# Fitting a minibinder to an acyl-CoA dehydrogenase family protein

How does a small protein cover a surface that is largely greasy but interrupted by polar groups? This site, on an acyl-CoA dehydrogenase family protein from Bradyrhizobium sp., presents helices rich in methionine, leucine and alanine, alongside glutamines and charged residues. Burying hydrocarbon is generally favorable, while burying a polar group is costly unless it finds a partner.

Target sequence: MLSELRQEFAATAAQHDADGSFPFANFKRLAEARLLALTVPKRFGGLGGGISEAARLVAAVGAGEASTGLVLQMNCMMQYLLGRRQPPEQIMH

The starting binder, a helical protein of 87 residues: MLLEEYLELLGTDPNREAARATRKLLRVVRENGGRRRAAEKVAKVAMDIFFKILKKYFGDPSEEEIEDFEDFGRLMVRVLEDIVRNR

Backbone model:
């Protein structure tokens, strides 16, 4: 799966670099695979992944399209940090 | 969180700011051959930018969150090195 994501995201990377567009399709693909919630705790419907799991996903995705990879890292970081706060159940709603 | 709501969040100003900053900074690392010292310098700048974006939209972090943020900064150095080296 990770090599497929890398190749898929690489296909449009030059276009996004040229026109400055945000790669919405890449994030739709990640959402369909539930990877946008990688570091969200399982009690909130996420995969409960940690920093190591985030690193593997971000490196593969970023090798395909770098801005998707690093925005994904920002989101993984935000979700991991917010999930560690005293959680009202509504934090991710 | 619904998929449509999450995609709208990703299209907001903080994520667009992060994407633009990241593309510029990644170019700097690539121009320096993916060397660890260049990746470290760029990662510090990128994490500072990400920190300012998070603070602007989500409030000040705790001391524990700052430590986790620094862990993610070290991760970003590794990711930048890997992206450039794996071309």
């Amino acid at each position: 799966m990770l090599s497929e994501l890398r190749q898929e995201f690489a296909a449009t990377a030059a276009q996004h670099d040229a026109d400055g567009s945000f790669p919405f399709a890449n994030f739709k693909r990640l959402a369909e695979a539930r990877l946008l919630a990688l570091t969200v705790p399982k009690r909130f419907g996420g995969l409960g992944g940690g920093i190591s799991e985030a690193a593997r996903l971000v490196a593969a995705v970023g090798a395909g399209e770098a801005s998707t990879g690093l925005v994904l890292q920002m989101n993984c970081m935000m979700q991991y940090l917010l999930g560690r706060r005293q959680p009202p159940e509504q934090i991710m709603h | 969180m619904l998929l449509e709501e999450y995609l709208e969040l990703l299209g907001t100003d903080p994520n667009r700011e992060a994407a633009r900053a990241t593309r510029k900074l990644l170019r700097v690392v690539r121009e320096n051959g993916g060397r660890r010292r260049a990746a470290e310098k760029v990662a510090k700048v990128a994490m500072d930018i990400f920190f300012k974006i998070l603070k602007k939209y989500f409030g000040d972090p705790s001391e524990e969150e700052i430590e986790d943020f620094e862990d993610f900064g070290r991760l970003m150095v590794r990711v930048l090195e890997d992206i450039v080296r794996n071309r």

All structures and binding outcomes here are computed predictions, with no experimental measurement behind them. Each round applies the binder changes in its heading to the running best, initially the starting design.

## Round 1: asparagine 15 to arginine, aspartate 68 to arginine

The binder's loop residue Asn15 grazes target Phe22, Val71, Met74 and Asn75, while Asp68 on helix 4 forms a salt bridge with target Arg84. The pair is expected to hurt and is dropped. No reliable pose emerges, but replacing a salt bridge with like charges is a plausible cost.

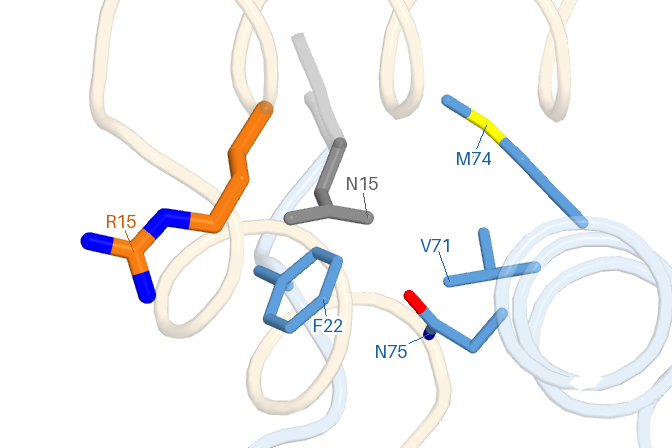
Asparagine 15 to arginine, overlaid on the earlier pose, with the old side chain gray, the new orange, and target Phe22, Val71, Met74 and Asn75 blue. Only one of the repeated predictions is pictured each time, with dashes for its possible hydrogen bonds; the text goes by what most predictions agree on, which may be fewer bonds.

## Round 2: alanine 19 to valine, glutamate 64 to methionine, phenylalanine 69 to tyrosine

On binder helix 2, Ala19 brushes target Ser67 and Val71. On helix 4, Glu64 pairs with target Arg84 and Phe69 rests on target Met77. These changes are expected to hurt and are discarded. The new pose is uncertain, though losing a charge pair may contribute.

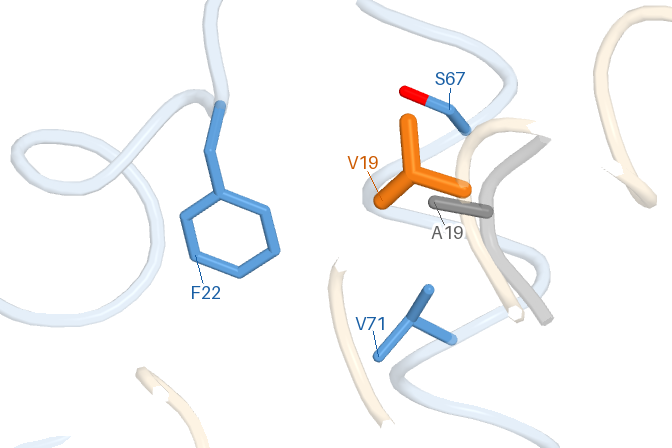
Alanine 19 to valine, near target Phe22, Ser67 and Val71.

## Round 3: leucine 10 to isoleucine, glutamate 65 to aspartate

Leu10 on binder helix 1 lies against target Phe22 and Phe27; Glu65 on helix 4 touches target Leu81 and pairs with Arg85. Little difference is expected, so the starting design stays. There is no dependable pose to interpret.

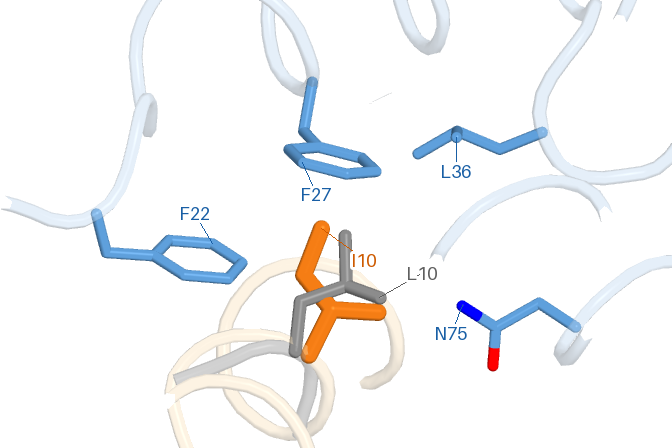
Leucine 10 to isoleucine, near target Phe22 and Phe27.

## Round 4: asparagine 15 to valine, aspartate 60 to glutamate

Both binder residues sit in loops, Asn15 skimming the target's Phe22 patch and Asp60 its Arg85. The prediction is about level, and neither change is kept. The variant cannot be placed confidently, but such marginal contacts may offer little to lose.

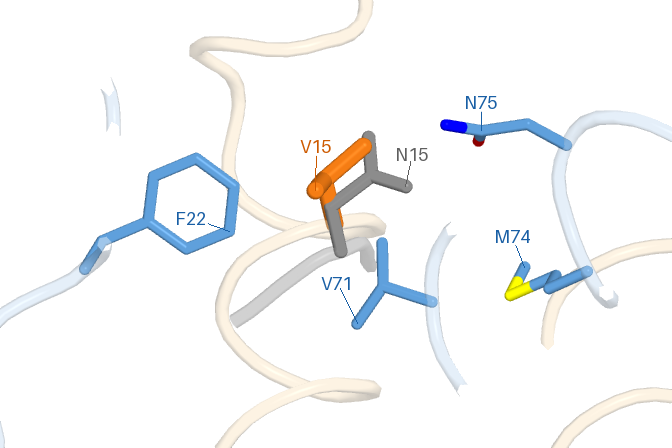
Asparagine 15 to valine, near target Phe22, Val71, Met74 and Asn75.

## Round 5: leucine 10 to phenylalanine, phenylalanine 72 to tryptophan

Binder Leu10 meets target Phe22 and Phe27. Phe72, on helix 4, nestles among target Ile51, Cys76, Met77 and Tyr80, with a backbone hydrogen bond to Gln73. Together the changes are expected to help, and both carry forward.

Trp72 retains those contacts and adds packing against target Ala54 and Gln73, while Phe10 meets target Phe27 and Asn75. Larger side chains probably fill space better, though their contributions cannot be separated.

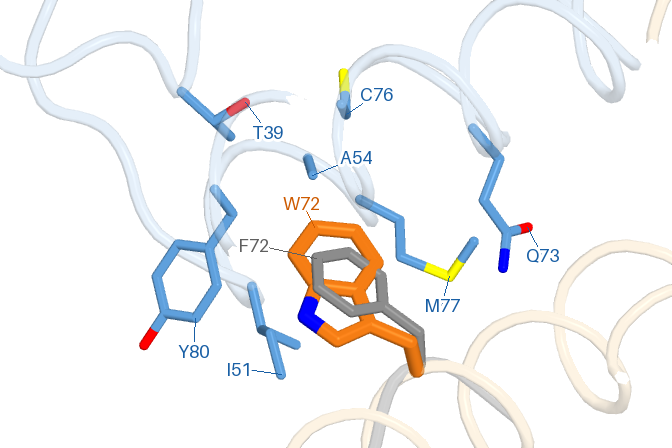
Phenylalanine 72 to tryptophan, among target Ile51, Ala54, Gln73 and Tyr80.

## Round 6: alanine 19 to glutamate, tryptophan 72 to tyrosine

Binder Ala19 now touches target Phe22, and Trp72 occupies the pocket around target Ile51. This combination is expected to hurt badly and is rejected. Without a trustworthy pose, an underfilled pocket and a charge beside a greasy ring both remain possible causes.

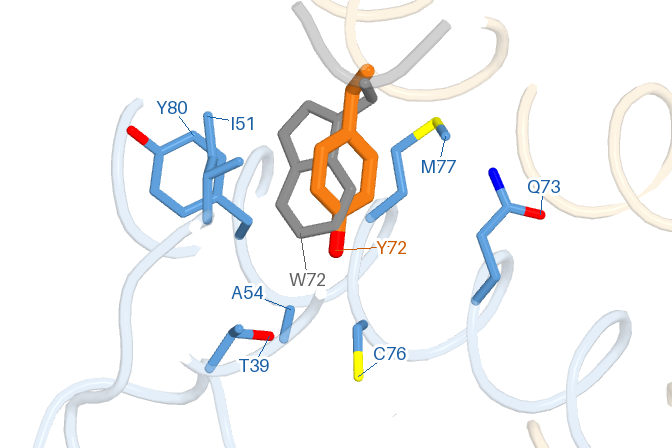
Tryptophan 72 to tyrosine, among target Ile51, Met77 and Tyr80.

## Round 7: phenylalanine 50 to lysine

Phe50 on binder helix 3 covers target Met74 and Met77. Lysine is expected to hurt, so phenylalanine stays. The geometry is unresolved, but methionines pack well against aromatic rings and may miss this one.

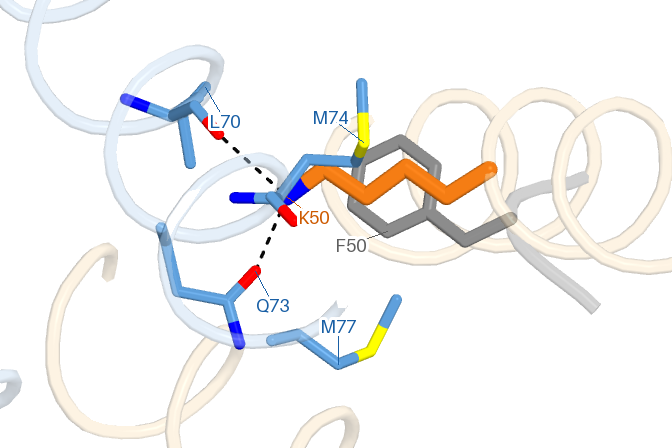
Phenylalanine 50 to lysine, near target Met74 and Met77.

## Round 8: alanine 19 to tyrosine, phenylalanine 50 to lysine

Binder Ala19 contacts target Phe22, and Phe50 covers the same methionines. The pair is expected to help and joins the running best.

The pose shifts, taking binder Phe10 away from target Phe27 and Asn75. Tyr19 lies against target Phe22, Pro23, Glu65 and Ser67, hydrogen-bonding to that glutamate, while Lys50 runs along target Met74, Met77 and Met78. Since lysine alone is unfavorable, tyrosine probably drives the gain.

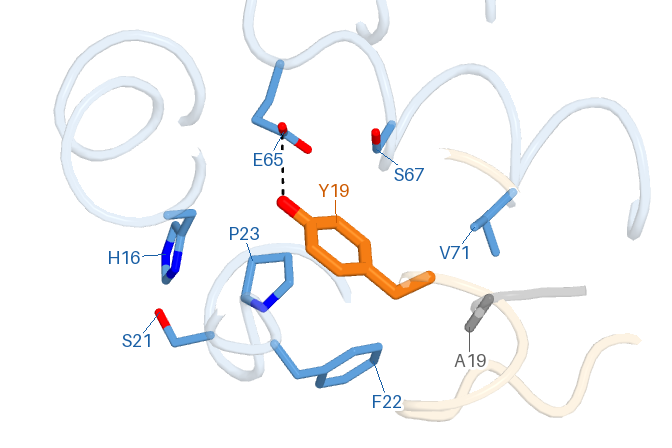
Alanine 19 to tyrosine, near target Phe22, Pro23, Glu65 and Ser67.

## Round 9: leucine 26 to isoleucine, aspartate 82 to phenylalanine, isoleucine 83 to phenylalanine

Leu26 on binder helix 2 touches target Ala66, Ser67 and Leu70. On helix 4, Asp82 has no consistent partner and Ile83 meets target Ala66. Expected to help as a set, all three changes are kept.

Ile26 holds target Ala66 and Leu70, Phe82 covers target Ala59 and Ala63, and Phe83 spans target Val58, Gly62, Ala66, Gly69 and Leu70. Glycines and alanines leave shallow hollows on a helix, which may suit flat rings.

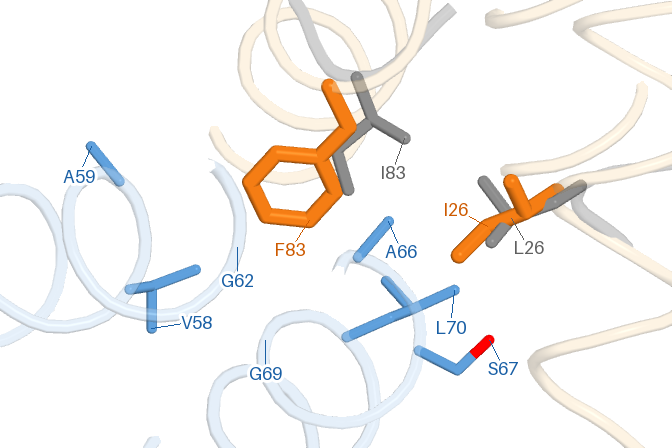
Isoleucine 83 to phenylalanine and leucine 26 to isoleucine, near target Gly62, Ala66 and Leu70.

## Round 10: phenylalanine 58 to leucine

Phe58 on binder helix 3 contacts target Leu82 and Arg85, with a backbone hydrogen bond to the latter. Leucine is expected to help and is adopted. Its partners are identical, so they do not explain the gain; the smaller residue may let binder Ile53 make its new contact with target Met78.

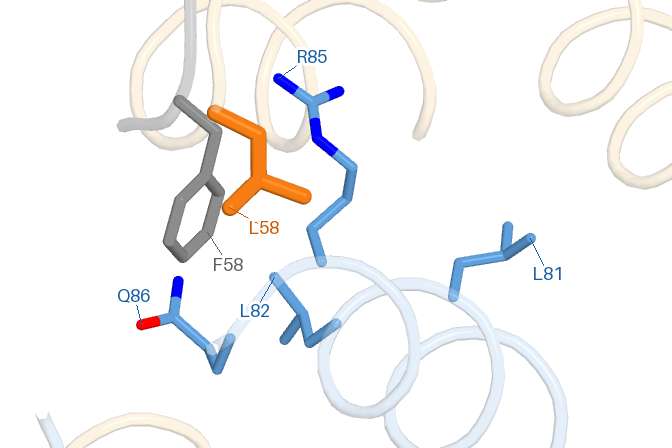
Phenylalanine 58 to leucine, near target Leu82 and Arg85.

## Round 11: threonine 12 to serine, arginine 30 to tyrosine

The binder's loop residue Thr12 touches target Met78, and Arg30 on helix 2 forms a salt bridge with target Asp17. No real effect is expected, and the running best stands. Ser12 lacks a stable partner and Tyr30 only grazes target Ala66, suggesting that neither lost contact is essential.

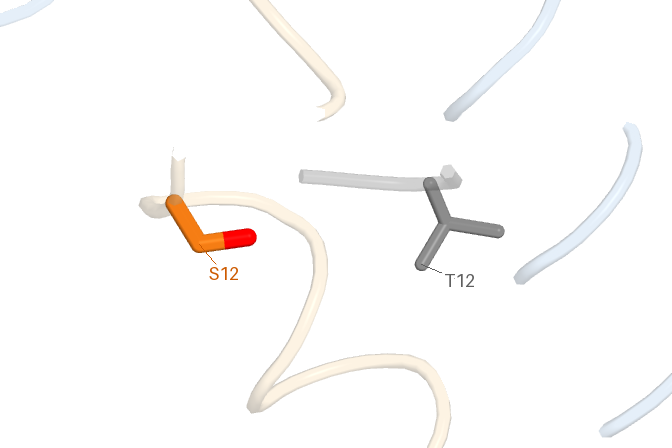
Threonine 12 to serine, with the old binder overlaid on the new pose and no target residue close enough to draw.

## Round 12: tyrosine 19 to serine

Binder Tyr19 covers the target's Phe22 patch and hydrogen-bonds to its Glu65. Serine is expected to hurt severely and is discarded. It reaches only target Phe22, so a hydroxyl on a short side chain apparently cannot replace the ring's coverage.

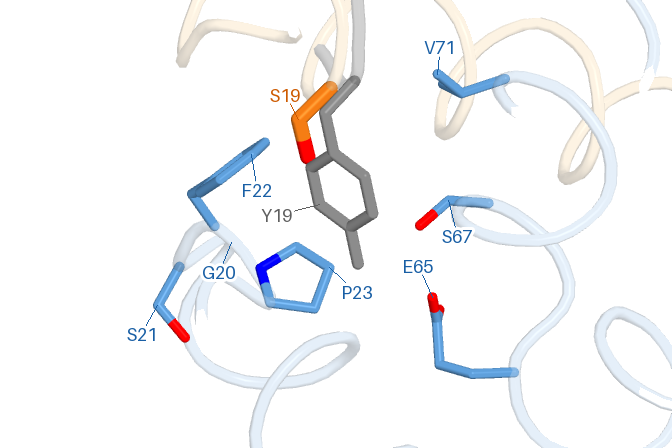
Tyrosine 19 to serine, near target Phe22, Pro23 and Glu65.

## Round 13: tyrosine 19 to isoleucine, threonine 22 to alanine

Binder Tyr19 sits on that same patch. One turn along, Thr22 touches target Ser67, Leu70 and Val71 and hydrogen-bonds to the serine's backbone. The changes are expected to be roughly neutral and are not kept.

Ile19 covers target Phe22, Pro23, Phe27, Ser67 and Val71, while Ala22 retains target Ser67 and Leu70. Nonpolar packing may offset both missing hydrogen bonds, as may new bonds elsewhere.

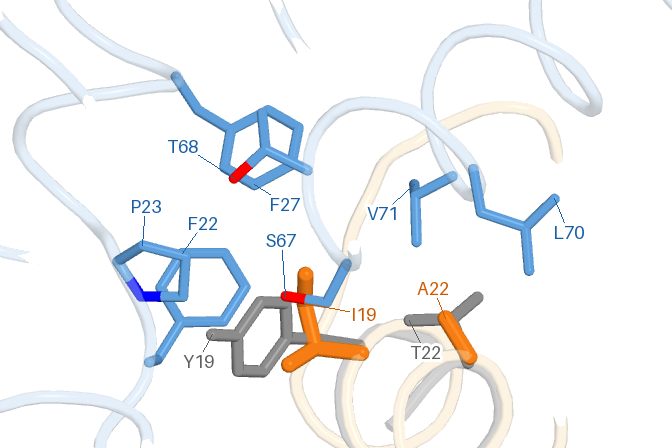
Tyrosine 19 to isoleucine and threonine 22 to alanine, near target Phe22, Ser67 and Leu70.

## Round 14: methionine 47 to leucine

Met47 on binder helix 3 leans on target Met77. Leucine is expected neither to help nor to hurt, so methionine remains. The contact survives, suggesting that either nonpolar side chain serves.

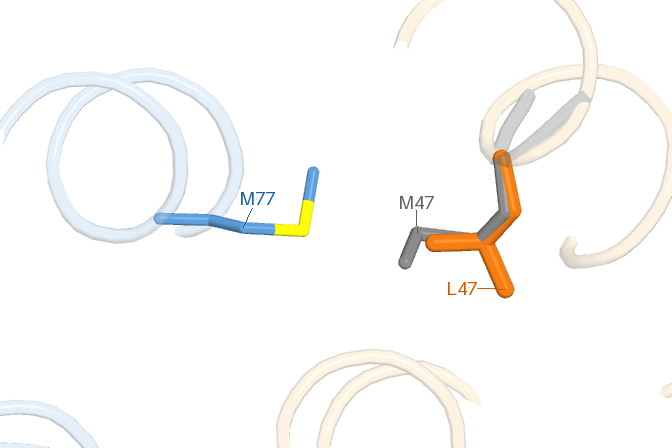
Methionine 47 to leucine, beside target Met77.

## Round 15: arginine 30 to glutamate, phenylalanine 83 to tryptophan

Binder Arg30 pairs with target Asp17, and Phe83 covers the hollow around target Gly62. The prediction hardly moves, leaving the running best in place.

Glu30 has no lasting contact, while Trp83 keeps the ring's partners and hydrogen-bonds to the backbone of target Ala59. The effects may cancel, or both may be small.

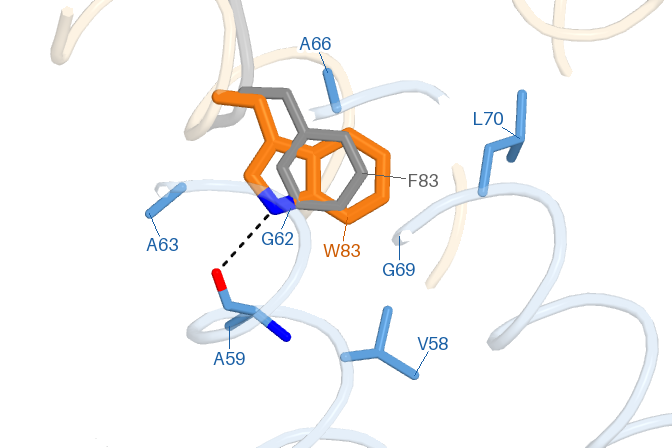
Phenylalanine 83 to tryptophan, near target Ala59, Gly62 and Ala66.

## Round 16: threonine 22 to alanine, valine 79 to serine

Binder Thr22 contacts target Ser67, Leu70 and Val71, and Val79 on helix 4 touches target Val58. This pair is expected to help and carries forward.

Ala22 still meets target Ser67 and Leu70, Ser79 hydrogen-bonds to target Gln73, and binder Leu75 gains contact with that glutamine. Satisfying an amide amid greasy neighbors could explain the gain, although neither change is tested alone.

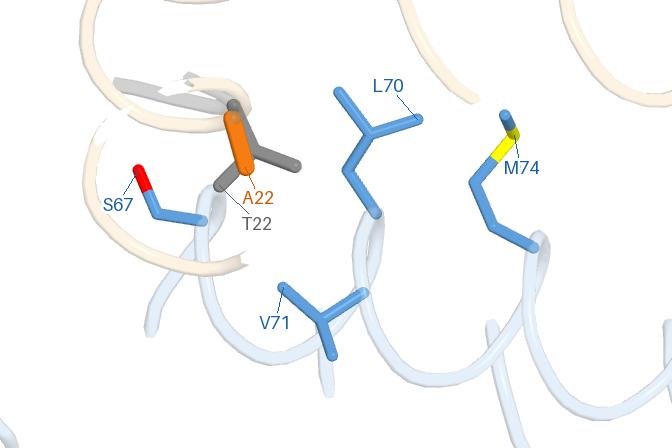
Threonine 22 to alanine, near target Ser67, Leu70 and Val71.

## Round 17: phenylalanine 10 to methionine, leucine 75 to methionine, phenylalanine 83 to histidine

Binder Phe10 now touches target Leu82. On helix 4, Leu75 meets target Ile51, Ala55 and Gln73, and Phe83 fills its hollow. The trio is expected to hurt and is dropped.

Both methionines add contacts. His83 hydrogen-bonds to the backbone of target Val58 but covers only Gly62 and Ala66, and binder Ser79 loses its bond to target Gln73. These losses may outweigh the additions.

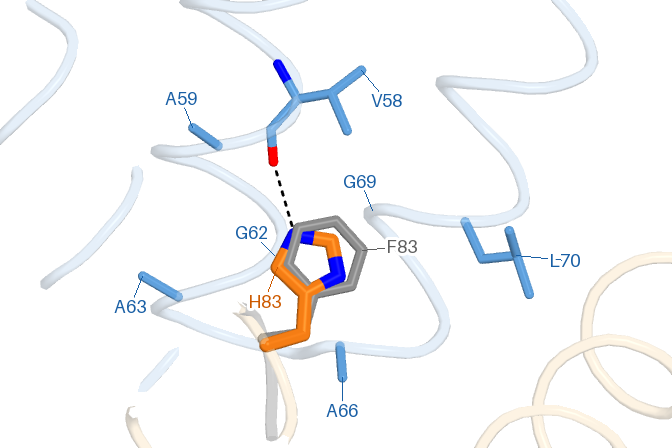
Phenylalanine 83 to histidine, near target Val58, Gly62 and Ala66.

## Round 18: valine 28 to isoleucine, methionine 76 to leucine

Val28 on binder helix 2 has no regular target partner, while Met76 on helix 4 touches target Leu70, Gln73 and Met74. Predicted binding is much the same, and neither change is retained. Ile28 stays uninvolved and Leu76 keeps target Gln73 and Met74, perhaps preserving enough packing.

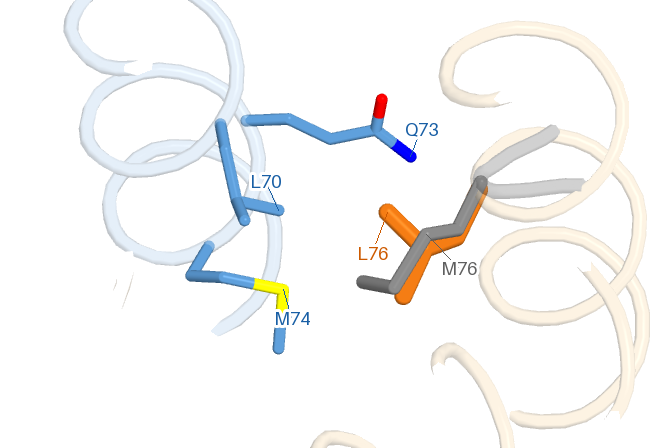
Methionine 76 to leucine, near target Leu70, Gln73 and Met74.

## Round 19: phenylalanine 10 to tyrosine, tyrosine 19 to methionine, glutamate 64 to aspartate

Binder Phe10 touches target Leu82, Tyr19 bonds to target Glu65, and Glu64 pairs with target Arg84. The changes are expected to hurt and are set aside.

Tyr10 adds target Pro88, Met19 trades target Glu65 for Phe27, and Asp64 scarcely reaches target Arg84. Lost polar interactions may be responsible, though round 13 suggests the hydrogen bond is replaceable.

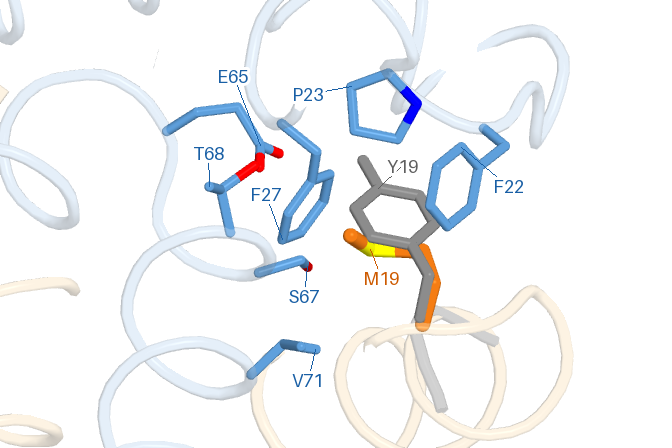
Tyrosine 19 to methionine, near target Phe22, Phe27 and Glu65.

## What this target wants from a binder

The overall best comes from round 16: MLLEEYLELFGTDPNREAYRAARKLIRVVRENGGRRRAAEKVAKVAMDIKFKILKKYLGDPSEEEIEDFEDWGRLMVRSLEFFVRNR

It combines the changes from rounds 5, 8, 9, 10 and 16. Its interface is confidently modelled, and it is expected to bind far better than the start.

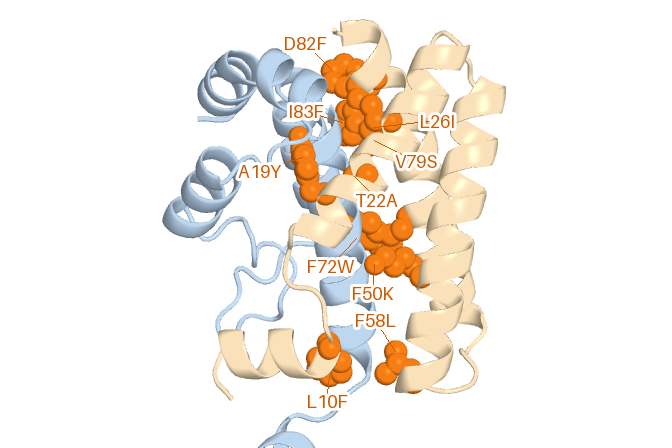
The final complex, with the target pale blue, the binder pale orange and side chains that differ from the start as orange spheres.

The predictions favor broad nonpolar coverage. On binder helix 4, that means tryptophan at 72 between target Ile51 and Tyr80, and aromatic rings at 82 and 83 over the target's alanines and glycines, though each arrives alongside other changes. On helix 2, position 19 needs bulk against target Phe22 and Pro23: tyrosine, or isoleucine when accompanied by binder Ala22. On helix 3, leucine is preferred to phenylalanine at 58, and either methionine or leucine suits 47.

The favored design also gives polar groups partners, with binder Ser79 at target Gln73 and acidic binder residues 64, 65 and 68 facing target Arg84 and Arg85.

The clearest things to avoid are serine at binder position 19 and lysine at 50 without the accompanying Tyr19. More tentatively, combined changes argue against glutamate at 19, tyrosine at 72, histidine at 83 and removing the acids that face target Arg84.